# Nanobody changes against a putative bacterial pterin-4-alpha-carbinolamine dehydratase

Target sequence: MATFTETQINEHLAGLEGWTTDGVAIEKRFEFDDFKAAFDFMATAAPKIDALDHHPEWTNVYNRVDVRLSSHDVGGVTERDLELAGILDRIATAQ

Starting nanobody, numbered sequentially like the target: EVQLVESGGGLVQAGGSLRLSCAASGSTLGDFSSRWYRQAPGKQRELVASIYLLGSTNYVDSVKGRFTISRDNAENTLYLQMNSLKPEDTAVYYCWDLGFGLNLPEYWGQGTQVTVSS

Here is the predicted structure of the unmutated complex.
Amino acid sequence: MATFTETQINEHLAGLEGWTTDGVAIEKRFEFDDFKAAFDFMATAAPKIDALDHHPEWTNVYNRVDVRLSSHDVGGVTERDLELAGILDRIATAQ
Amino acid sequence: EVQLVESGGGLVQAGGSLRLSCAASGSTLGDFSSRWYRQAPGKQRELVASIYLLGSTNYVDSVKGRFTISRDNAENTLYLQMNSLKPEDTAVYYCWDLGFGLNLPEYWGQGTQVTVSS
């Protein structure tokens, strides 16, 4: 699986909302109304993430979920990370 | 309702070719990655090939150069072209999709049998 250059990452992120990059990962902060909504987001996402076999680094503090996606096996951002970003955005929007 | 229906399996001599098809309904195959898996008698199900969101592909080493995964978004169909078949390729082949918006985390077809005789 090929990694994207930072320029390529930014081109792909232009079609997404709220995602940024440091060249080796993409990141987004999701904010919800309260803790329960943030937890429900994570719980809804978990079975899809497991089925996809591509897991994020993420942290929940109260109503926030901070997500960092990268492909550790190749040391950068791949289309697997972009796919998961899209899945997370769709789940967050459905809440 | 997501349904995945495989076809194209059968009996073939070693060195031969088969093309498997997976017709999808209730889900759009181009929205997420799609995969072919296989399960040989007495073995665990294994990933054979993947096609990702942007069209990149990946294969298990044993089929590289012989099998080609592809997707026709207009027909909502996933394919596996299998060339230079070996007896070791004998298995039930399954189509896989990550369905969004339903209760199940993933969807499987019923499988199609491929038997390669020497």

All structures and binding effects described here were predicted by computation rather than measured.

## Across the target's helices

Of the starting design and its Leu98Pro mutant, the starting design was the better predicted binder. In CDR3, Leu98 had rested against target Lys48, Leu52 and Ile87. The mutant could not be docked reliably, so the cause remained uncertain.

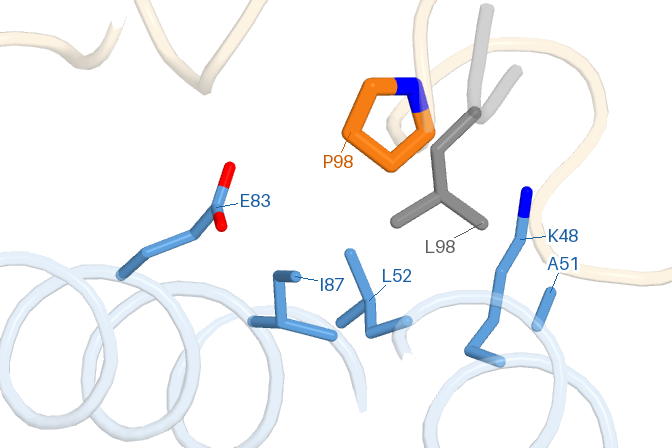
Leu98Pro near target Lys48, Leu52 and Ile87, with the old side chain gray, the new one orange and target residues blue. These views use one predicted model apiece and draw its polar contacts as dashes; the text follows the consensus of the predictions, so the two can differ.

With Phe32Tyr, Leu54Gly, Phe100Leu and Leu104Val together, predicted binding went up, and all four were kept. In CDR1, Tyr32's hydroxyl allowed a hydrogen bond to target Arg90, where phenylalanine had only packed. Gly54 let go of target Glu79, Leu100 only grazed Arg90, and Val104 preserved a backbone hydrogen bond to target Lys48. Binder Asp31 lost its salt bridge to Arg90. No single change could be credited.

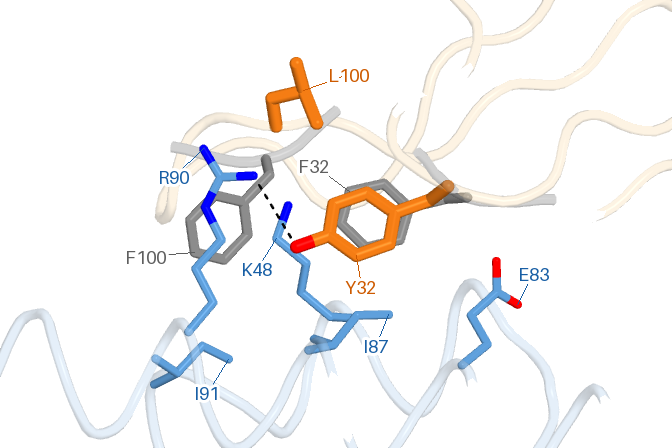
Phe32Tyr and Phe100Leu with target Lys48, Glu83, Ile87 and Arg90.

In CDR2, Asn58Glu boosted predicted binding and was carried forward. Like the asparagine, Glu58 lay against target Met1, but its negative charge added a salt bridge to target Arg80, the likely source of the gain. Binder Ser56 also picked up contacts with target Met1 and Glu79.

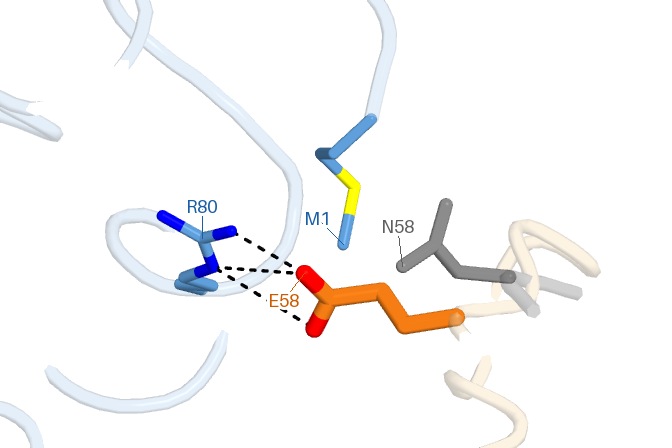
Asn58Glu with target Met1 and Arg80.

The predicted verdict on Gly101Asp in CDR3 was improved binding, and it joined the best design so far. Both residues bonded to target Lys48 through their backbone. Binder Leu102 gained packing on target Arg90, while Gly99 lost its bond to Lys48. No new salt bridge explained the gain; aspartate may have favored a useful loop shape.

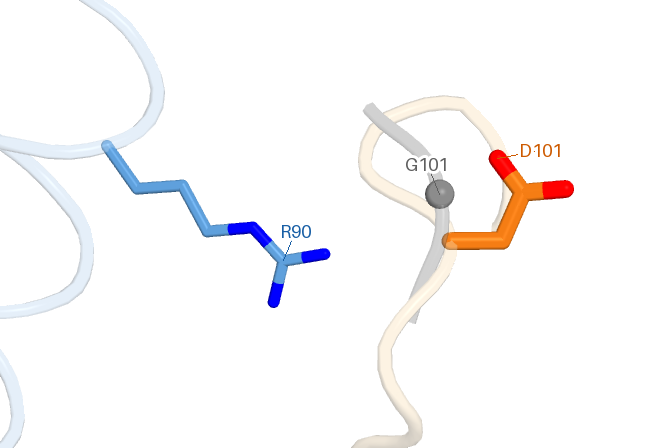
Gly101Asp with target Arg90.

## CDR2 and its neighbors around target Glu79

Leu53Pro was examined next, and modelled binding was essentially unaffected, so it was set aside. Leu53 had only brushed target Glu79, and proline similarly brushed Glu79 and Glu83, suggesting little was at stake here.

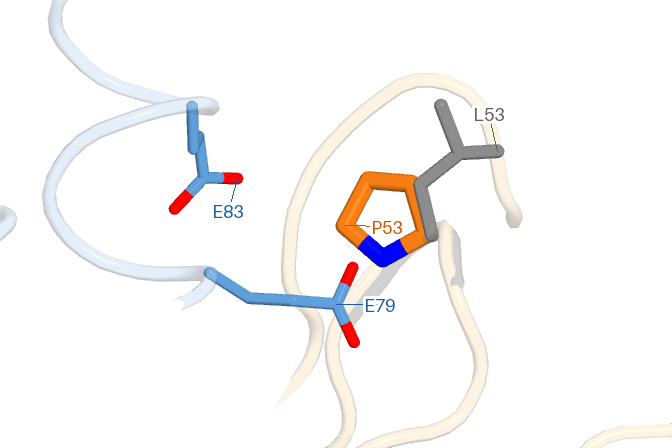
Leu53Pro with target Glu79 and Glu83.

Between the best design so far and the mutant with Tyr32Trp, Leu53Phe, Gly54Asp and Ser56Arg, the former was predicted to bind better. The larger rings reached more surface, Trp32 adding target Gly86 and Phe53 settling against His12, Glu79, Leu82 and Glu83. Arg56 traded serine's hydrogen bonds to Glu79 for a salt bridge, but Asp54 put a negative charge beside that same glutamate. Repulsion may have contributed.

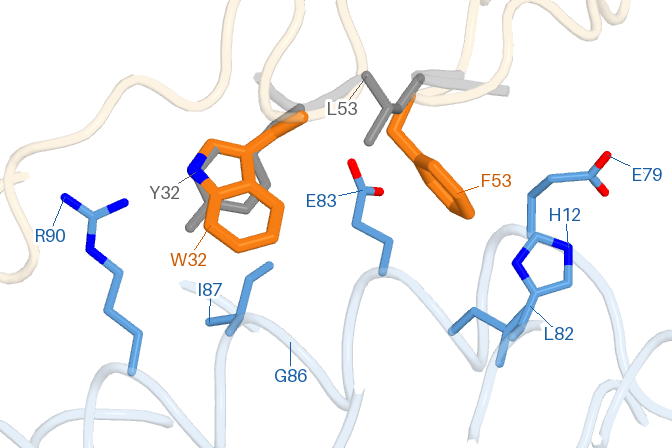
Tyr32Trp and Leu53Phe with target His12, Glu79, Leu82, Glu83, Gly86 and Ile87.

Predicted binding went down with Tyr32Phe, Gly54Tyr and Asp101Asn. Phe32 added packing on target Arg90, Tyr54 reached target His12 and Leu82, and Asn101 retained the backbone bond to target Lys48. Binder Leu100 lost its backbone bond to Arg90. Losing the hydroxyl at 32 or the charge at 101 might have mattered, but neither was isolated.

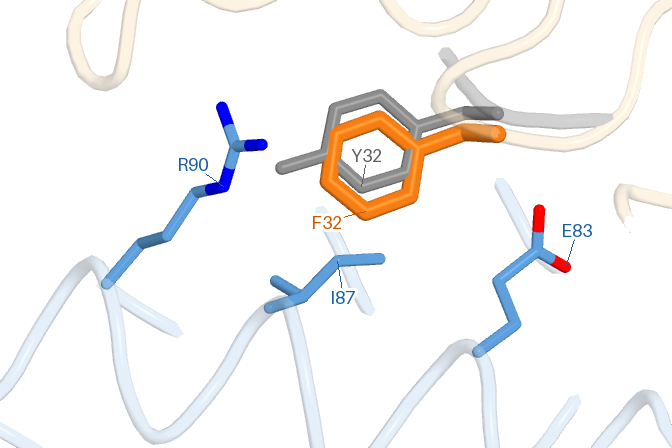
Tyr32Phe with target Glu83, Ile87 and Arg90.

## CDR3 at target Lys48 and Ala51, with CDR1 and CDR2

Together, Gly54Leu, Ser56Gly, Leu98Glu and Glu106Asp reduced predicted binding. Leu54 added packing on target Phe4 and Glu79, and Asp106 stayed on target Ala51. Gly56 gave up serine's packing and side-chain bond to Glu79. Glu98 formed a salt bridge with target Lys48, but placing a charge against the target's nonpolar Leu52 and Ile87 may have cost more.

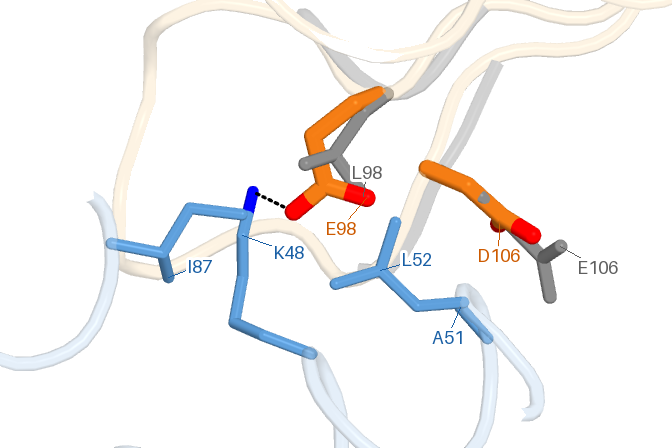
Leu98Glu and Glu106Asp with target Lys48, Ala51, Leu52 and Ile87.

For Ser33Arg, Tyr52Arg, Trp96Met and Glu106Leu, the computed verdict was greatly worsened binding. No trustworthy complex emerged. Ser33 had hydrogen-bonded to target Glu83, Tyr52 had covered target Met1, Glu79, Arg80 and Glu83, and Trp96 and Glu106 had rested on target Ala51. Arginine may have been too long for serine's place.

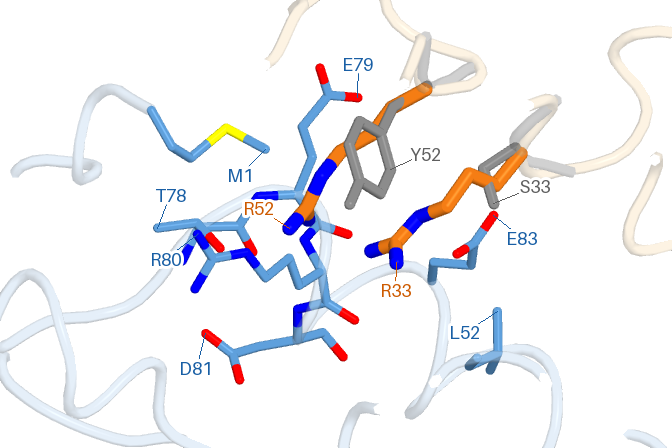
Tyr52Arg and Ser33Arg, overlaid on the earlier design's pose, with target Met1, Glu79, Arg80 and Glu83.

Next came Gly55Arg, Trp96Leu, Leu98Tyr and Glu106Leu, which sharply diminished predicted binding. Arg55 found no lasting partner, the smaller Leu96 hardly reached target Ala51, and Leu106 shifted to target Pro47 and Lys48. Tyr98 bonded to the backbone of target Lys48 and Leu52, while binder Arg35 lost its own bond to that leucine. The bulky ring may have displaced it.

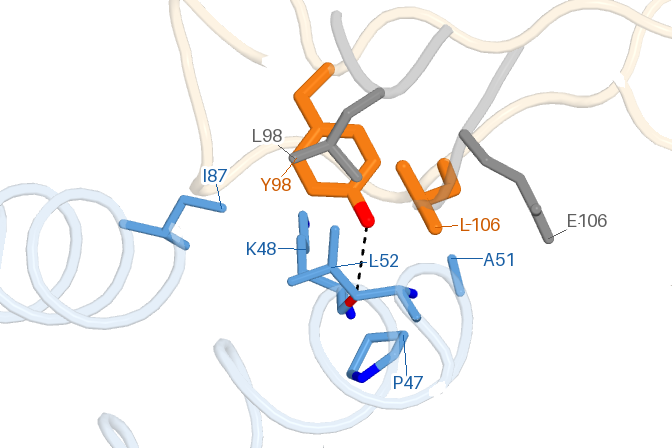
Leu98Tyr and Glu106Leu with target Pro47, Lys48, Ala51, Leu52 and Ile87.

Set against a mutant carrying Tyr52Lys, Ser56Lys and Leu98Phe, the best design so far was by far the better predicted binder. The mutant's placement was too uncertain to read contacts. The lysines replaced residues packed on target Met1 and Glu79, and may have brought unwelcome charge near target Arg80. Phe98 may have crowded leucine's site.

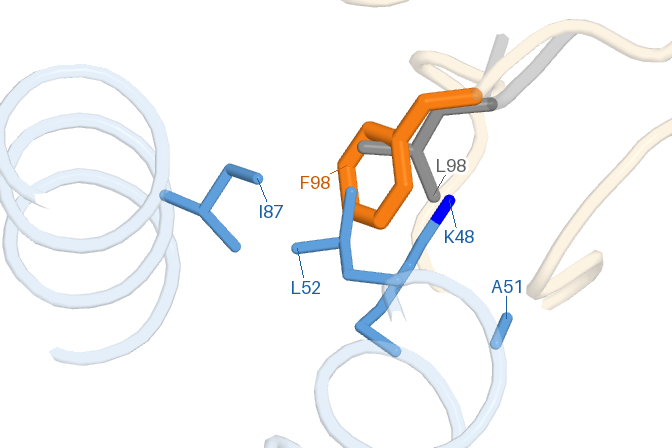
Leu98Phe, overlaid on the earlier design's pose, with target Lys48, Ala51, Leu52 and Ile87.

Modelled binding fell steeply with Tyr32Phe, Tyr52His, Gly55Tyr and Leu100Ile. Phe32 shifted its packing from target Glu83 to Arg90. His52 hydrogen-bonded to Glu83 but no longer covered target Arg80, Tyr55 only skimmed target Glu79, and Ile100 lost the backbone bond to Arg90. Binder Asp31 regained its salt bridge, evidently without compensating.

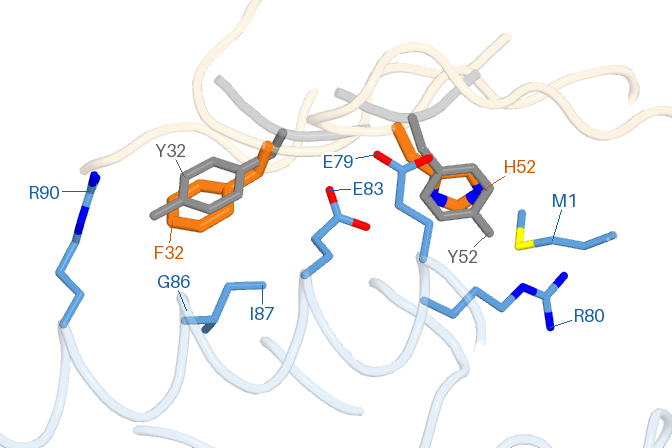
Tyr52His and Tyr32Phe with target Met1, Glu79, Arg80, Glu83, Ile87 and Arg90.

## Side-chain size and shape in CDR2 and CDR3

Glu106Asp alone did not appreciably alter predicted binding and was not kept. The shorter acid still rested on target Ala51, so that contact apparently did not need glutamate's reach.

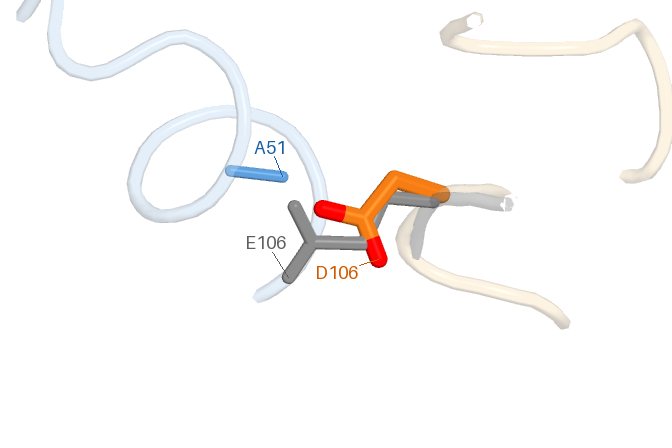
Glu106Asp with target Ala51.

The verdict on Gly54Leu was steady predicted binding, and glycine stayed. Leucine kept the backbone bond to target Glu79 and added packing there, to little effect. These last two mutants pointed to Ser56Gly or Leu98Glu as likelier causes of the decline when all four were combined.

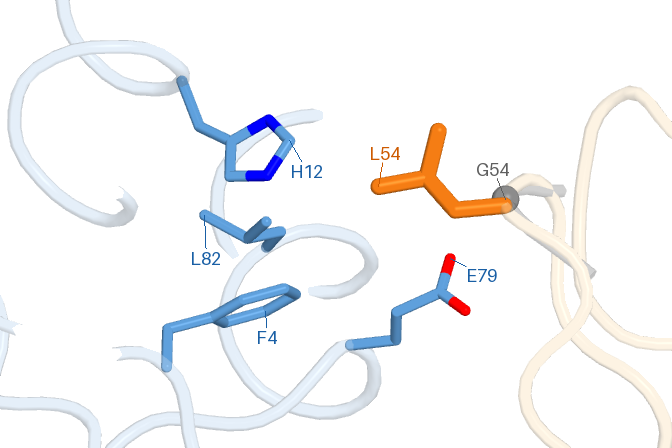
Gly54Leu with target Phe4, His12, Glu79 and Leu82.

Leu98Pro was examined again, now in the best design so far; predicted binding was about unchanged, and leucine stayed. Proline retained the backbone bond to target Lys48 and packing on target Leu52, but lost packing on Lys48 and Ile87. Binder Trp96 gained contact with that leucine, perhaps compensating. The contrast with the first mutant suggested that tolerance depended on the surrounding sequence.

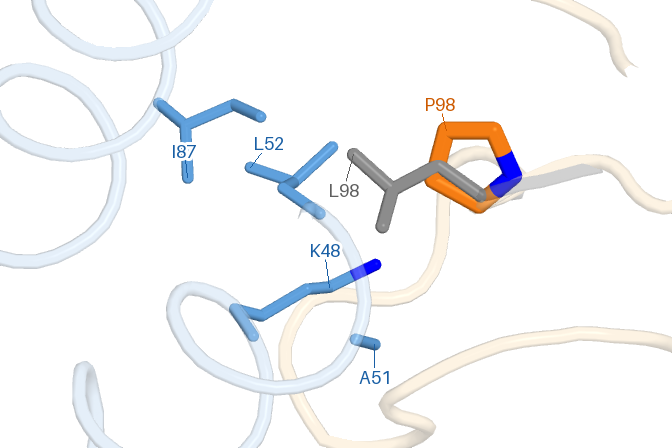
Leu98Pro with target Lys48, Ala51, Leu52 and Ile87.

Comparing the best design so far with its Gly54Asn, Ser56Asn, Glu58Tyr and Leu102Pro mutant, predictions strongly favored the former. Asn54 lost the backbone bond to target Glu79, and Asn56 lost contact with target Met1. Uncharged Tyr58 forfeited the salt bridge to target Arg80, while Pro102 left target Arg90 and Ile91. Both loops appeared to loosen.

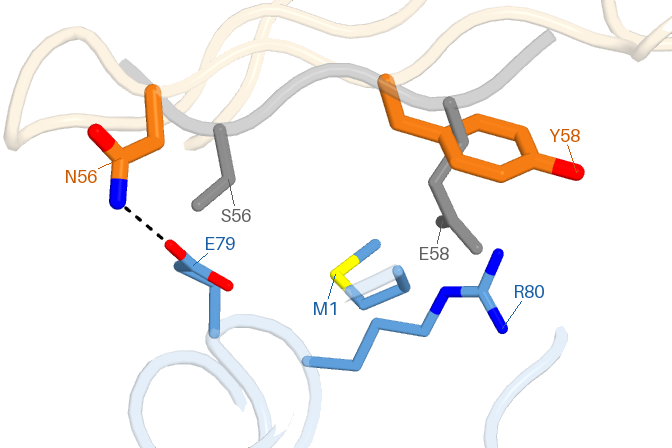
Ser56Asn and Glu58Tyr with target Met1, Glu79 and Arg80.

With Tyr52Leu, Leu53Pro and Gly54Leu, predicted binding rose, and this became the best design so far. Binder Leu52 kept tyrosine's packing on target Met1, Glu79 and Arg80 but not Glu83. Pro53 touched the target lightly, Leu54 packed on Glu79, and binder Arg35 gained a bond to target Ala51's backbone. Since the latter two changes had been neutral alone, either Tyr52Leu or the combination was probably responsible; contacts did not show why.

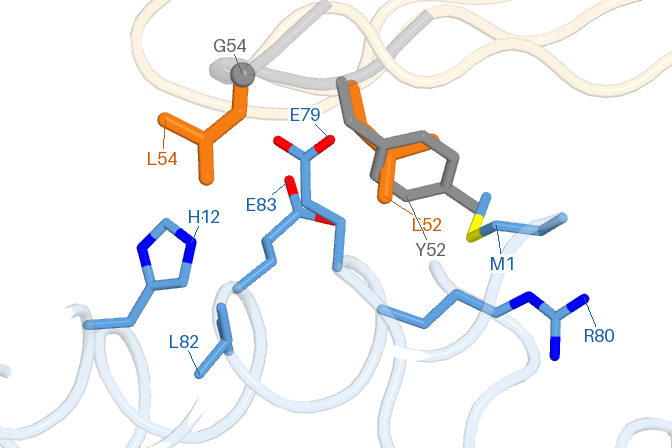
Tyr52Leu and Gly54Leu with target Met1, Glu79, Arg80 and Glu83.

## CDR1 at target Ala51, Leu52 and Arg90

Arg35Tyr greatly reduced predicted binding. Arginine had packed on target Leu52 and hydrogen-bonded to the backbone of Ala51 and Leu52, whose carbonyls suit a long, positively charged donor. Tyrosine scarcely reached either, and binder Trp96 also lost Ala51, suggesting that arginine anchored this region.

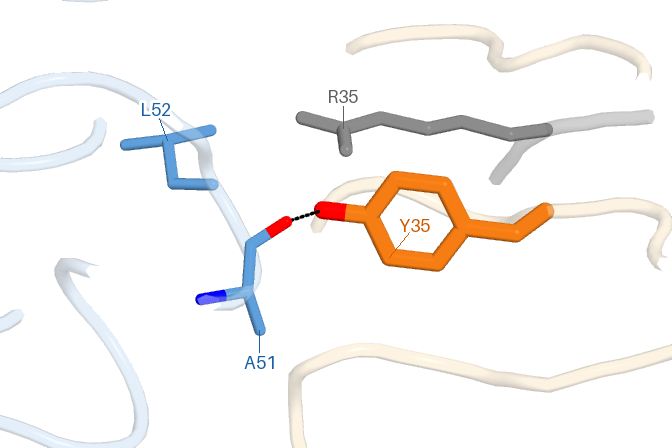
Arg35Tyr with target Ala51 and Leu52.

For Tyr32Phe, Arg35Leu and Leu100Glu, the verdict was much worse predicted binding. Phe32 could not hydrogen-bond to target Arg90, and Glu100 lost the backbone bond to it. Leu35, lacking a side-chain donor, only grazed target Ala51, while binder Trp96, Val104 and Pro105 lost their contacts. This was consistent with a need for Arg35, though the changes were not separated.

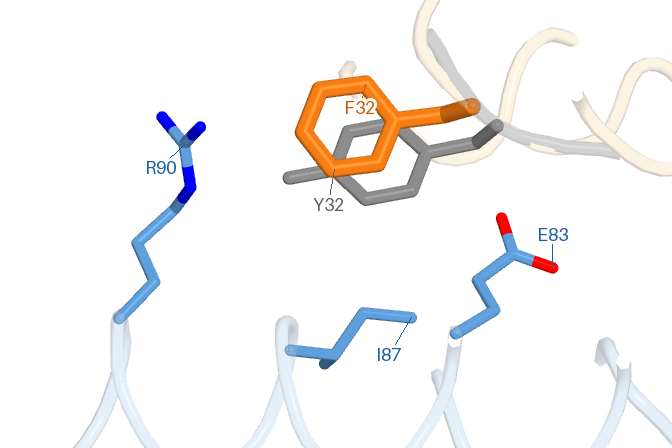
Tyr32Phe with target Glu83, Ile87 and Arg90.

## What this target wants from a binder

The best design overall carried Phe32Tyr, Tyr52Leu, Leu53Pro, Asn58Glu, Phe100Leu, Gly101Asp and Leu104Val, with position 54 back at leucine. It was predicted to bind far better than the start, with a confidently modelled interface.

Final sequence: EVQLVESGGGLVQAGGSLRLSCAASGSTLGDYSSRWYRQAPGKQRELVASILPLGSTEYVDSVKGRFTISRDNAENTLYLQMNSLKPEDTAVYYCWDLGLDLNVPEYWGQGTQVTVSS

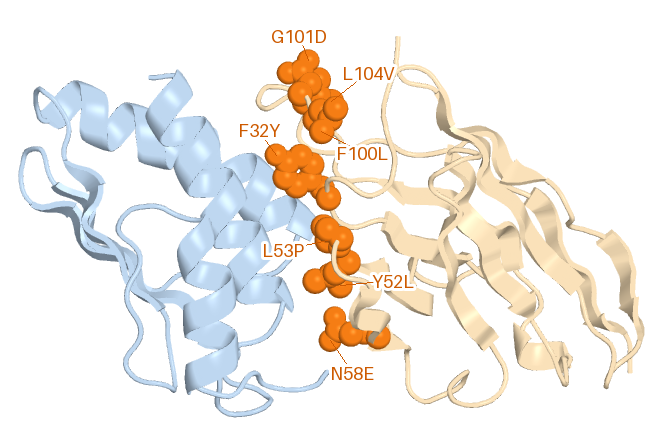
The final complex, with the target pale blue, the binder pale orange and side chains differing from the start as orange spheres.

The clearest preferences in the predictions were binder Arg35, bonding to the backbone of target Ala51 and Leu52; an acid at 58, pairing with target Arg80; and aspartate rather than glycine at 101, in the loop that bonded to target Lys48.

On evidence from combined changes, predictions also favored small hydroxyl side chains at binder 33 and 56 for target Glu83 and Glu79, and tyrosine at 32 for target Ile87 and Arg90. Nonpolar side chains suited the remaining patches: leucine at 52 against target Met1, tryptophan at 96 against Ala51, leucine at 98 against Lys48 and Leu52, and leucine at 102 against Arg90 and Ile91. Binder positions 53, 54 and 106 tolerated some variation.

Above all, the predictions argued against replacing Arg35. More tentatively, they disfavored positive charge at binder 52 or 56, an acid at 54, and a charge or aromatic ring at 98. Extra contacts, even salt bridges, did not reliably improve predicted binding.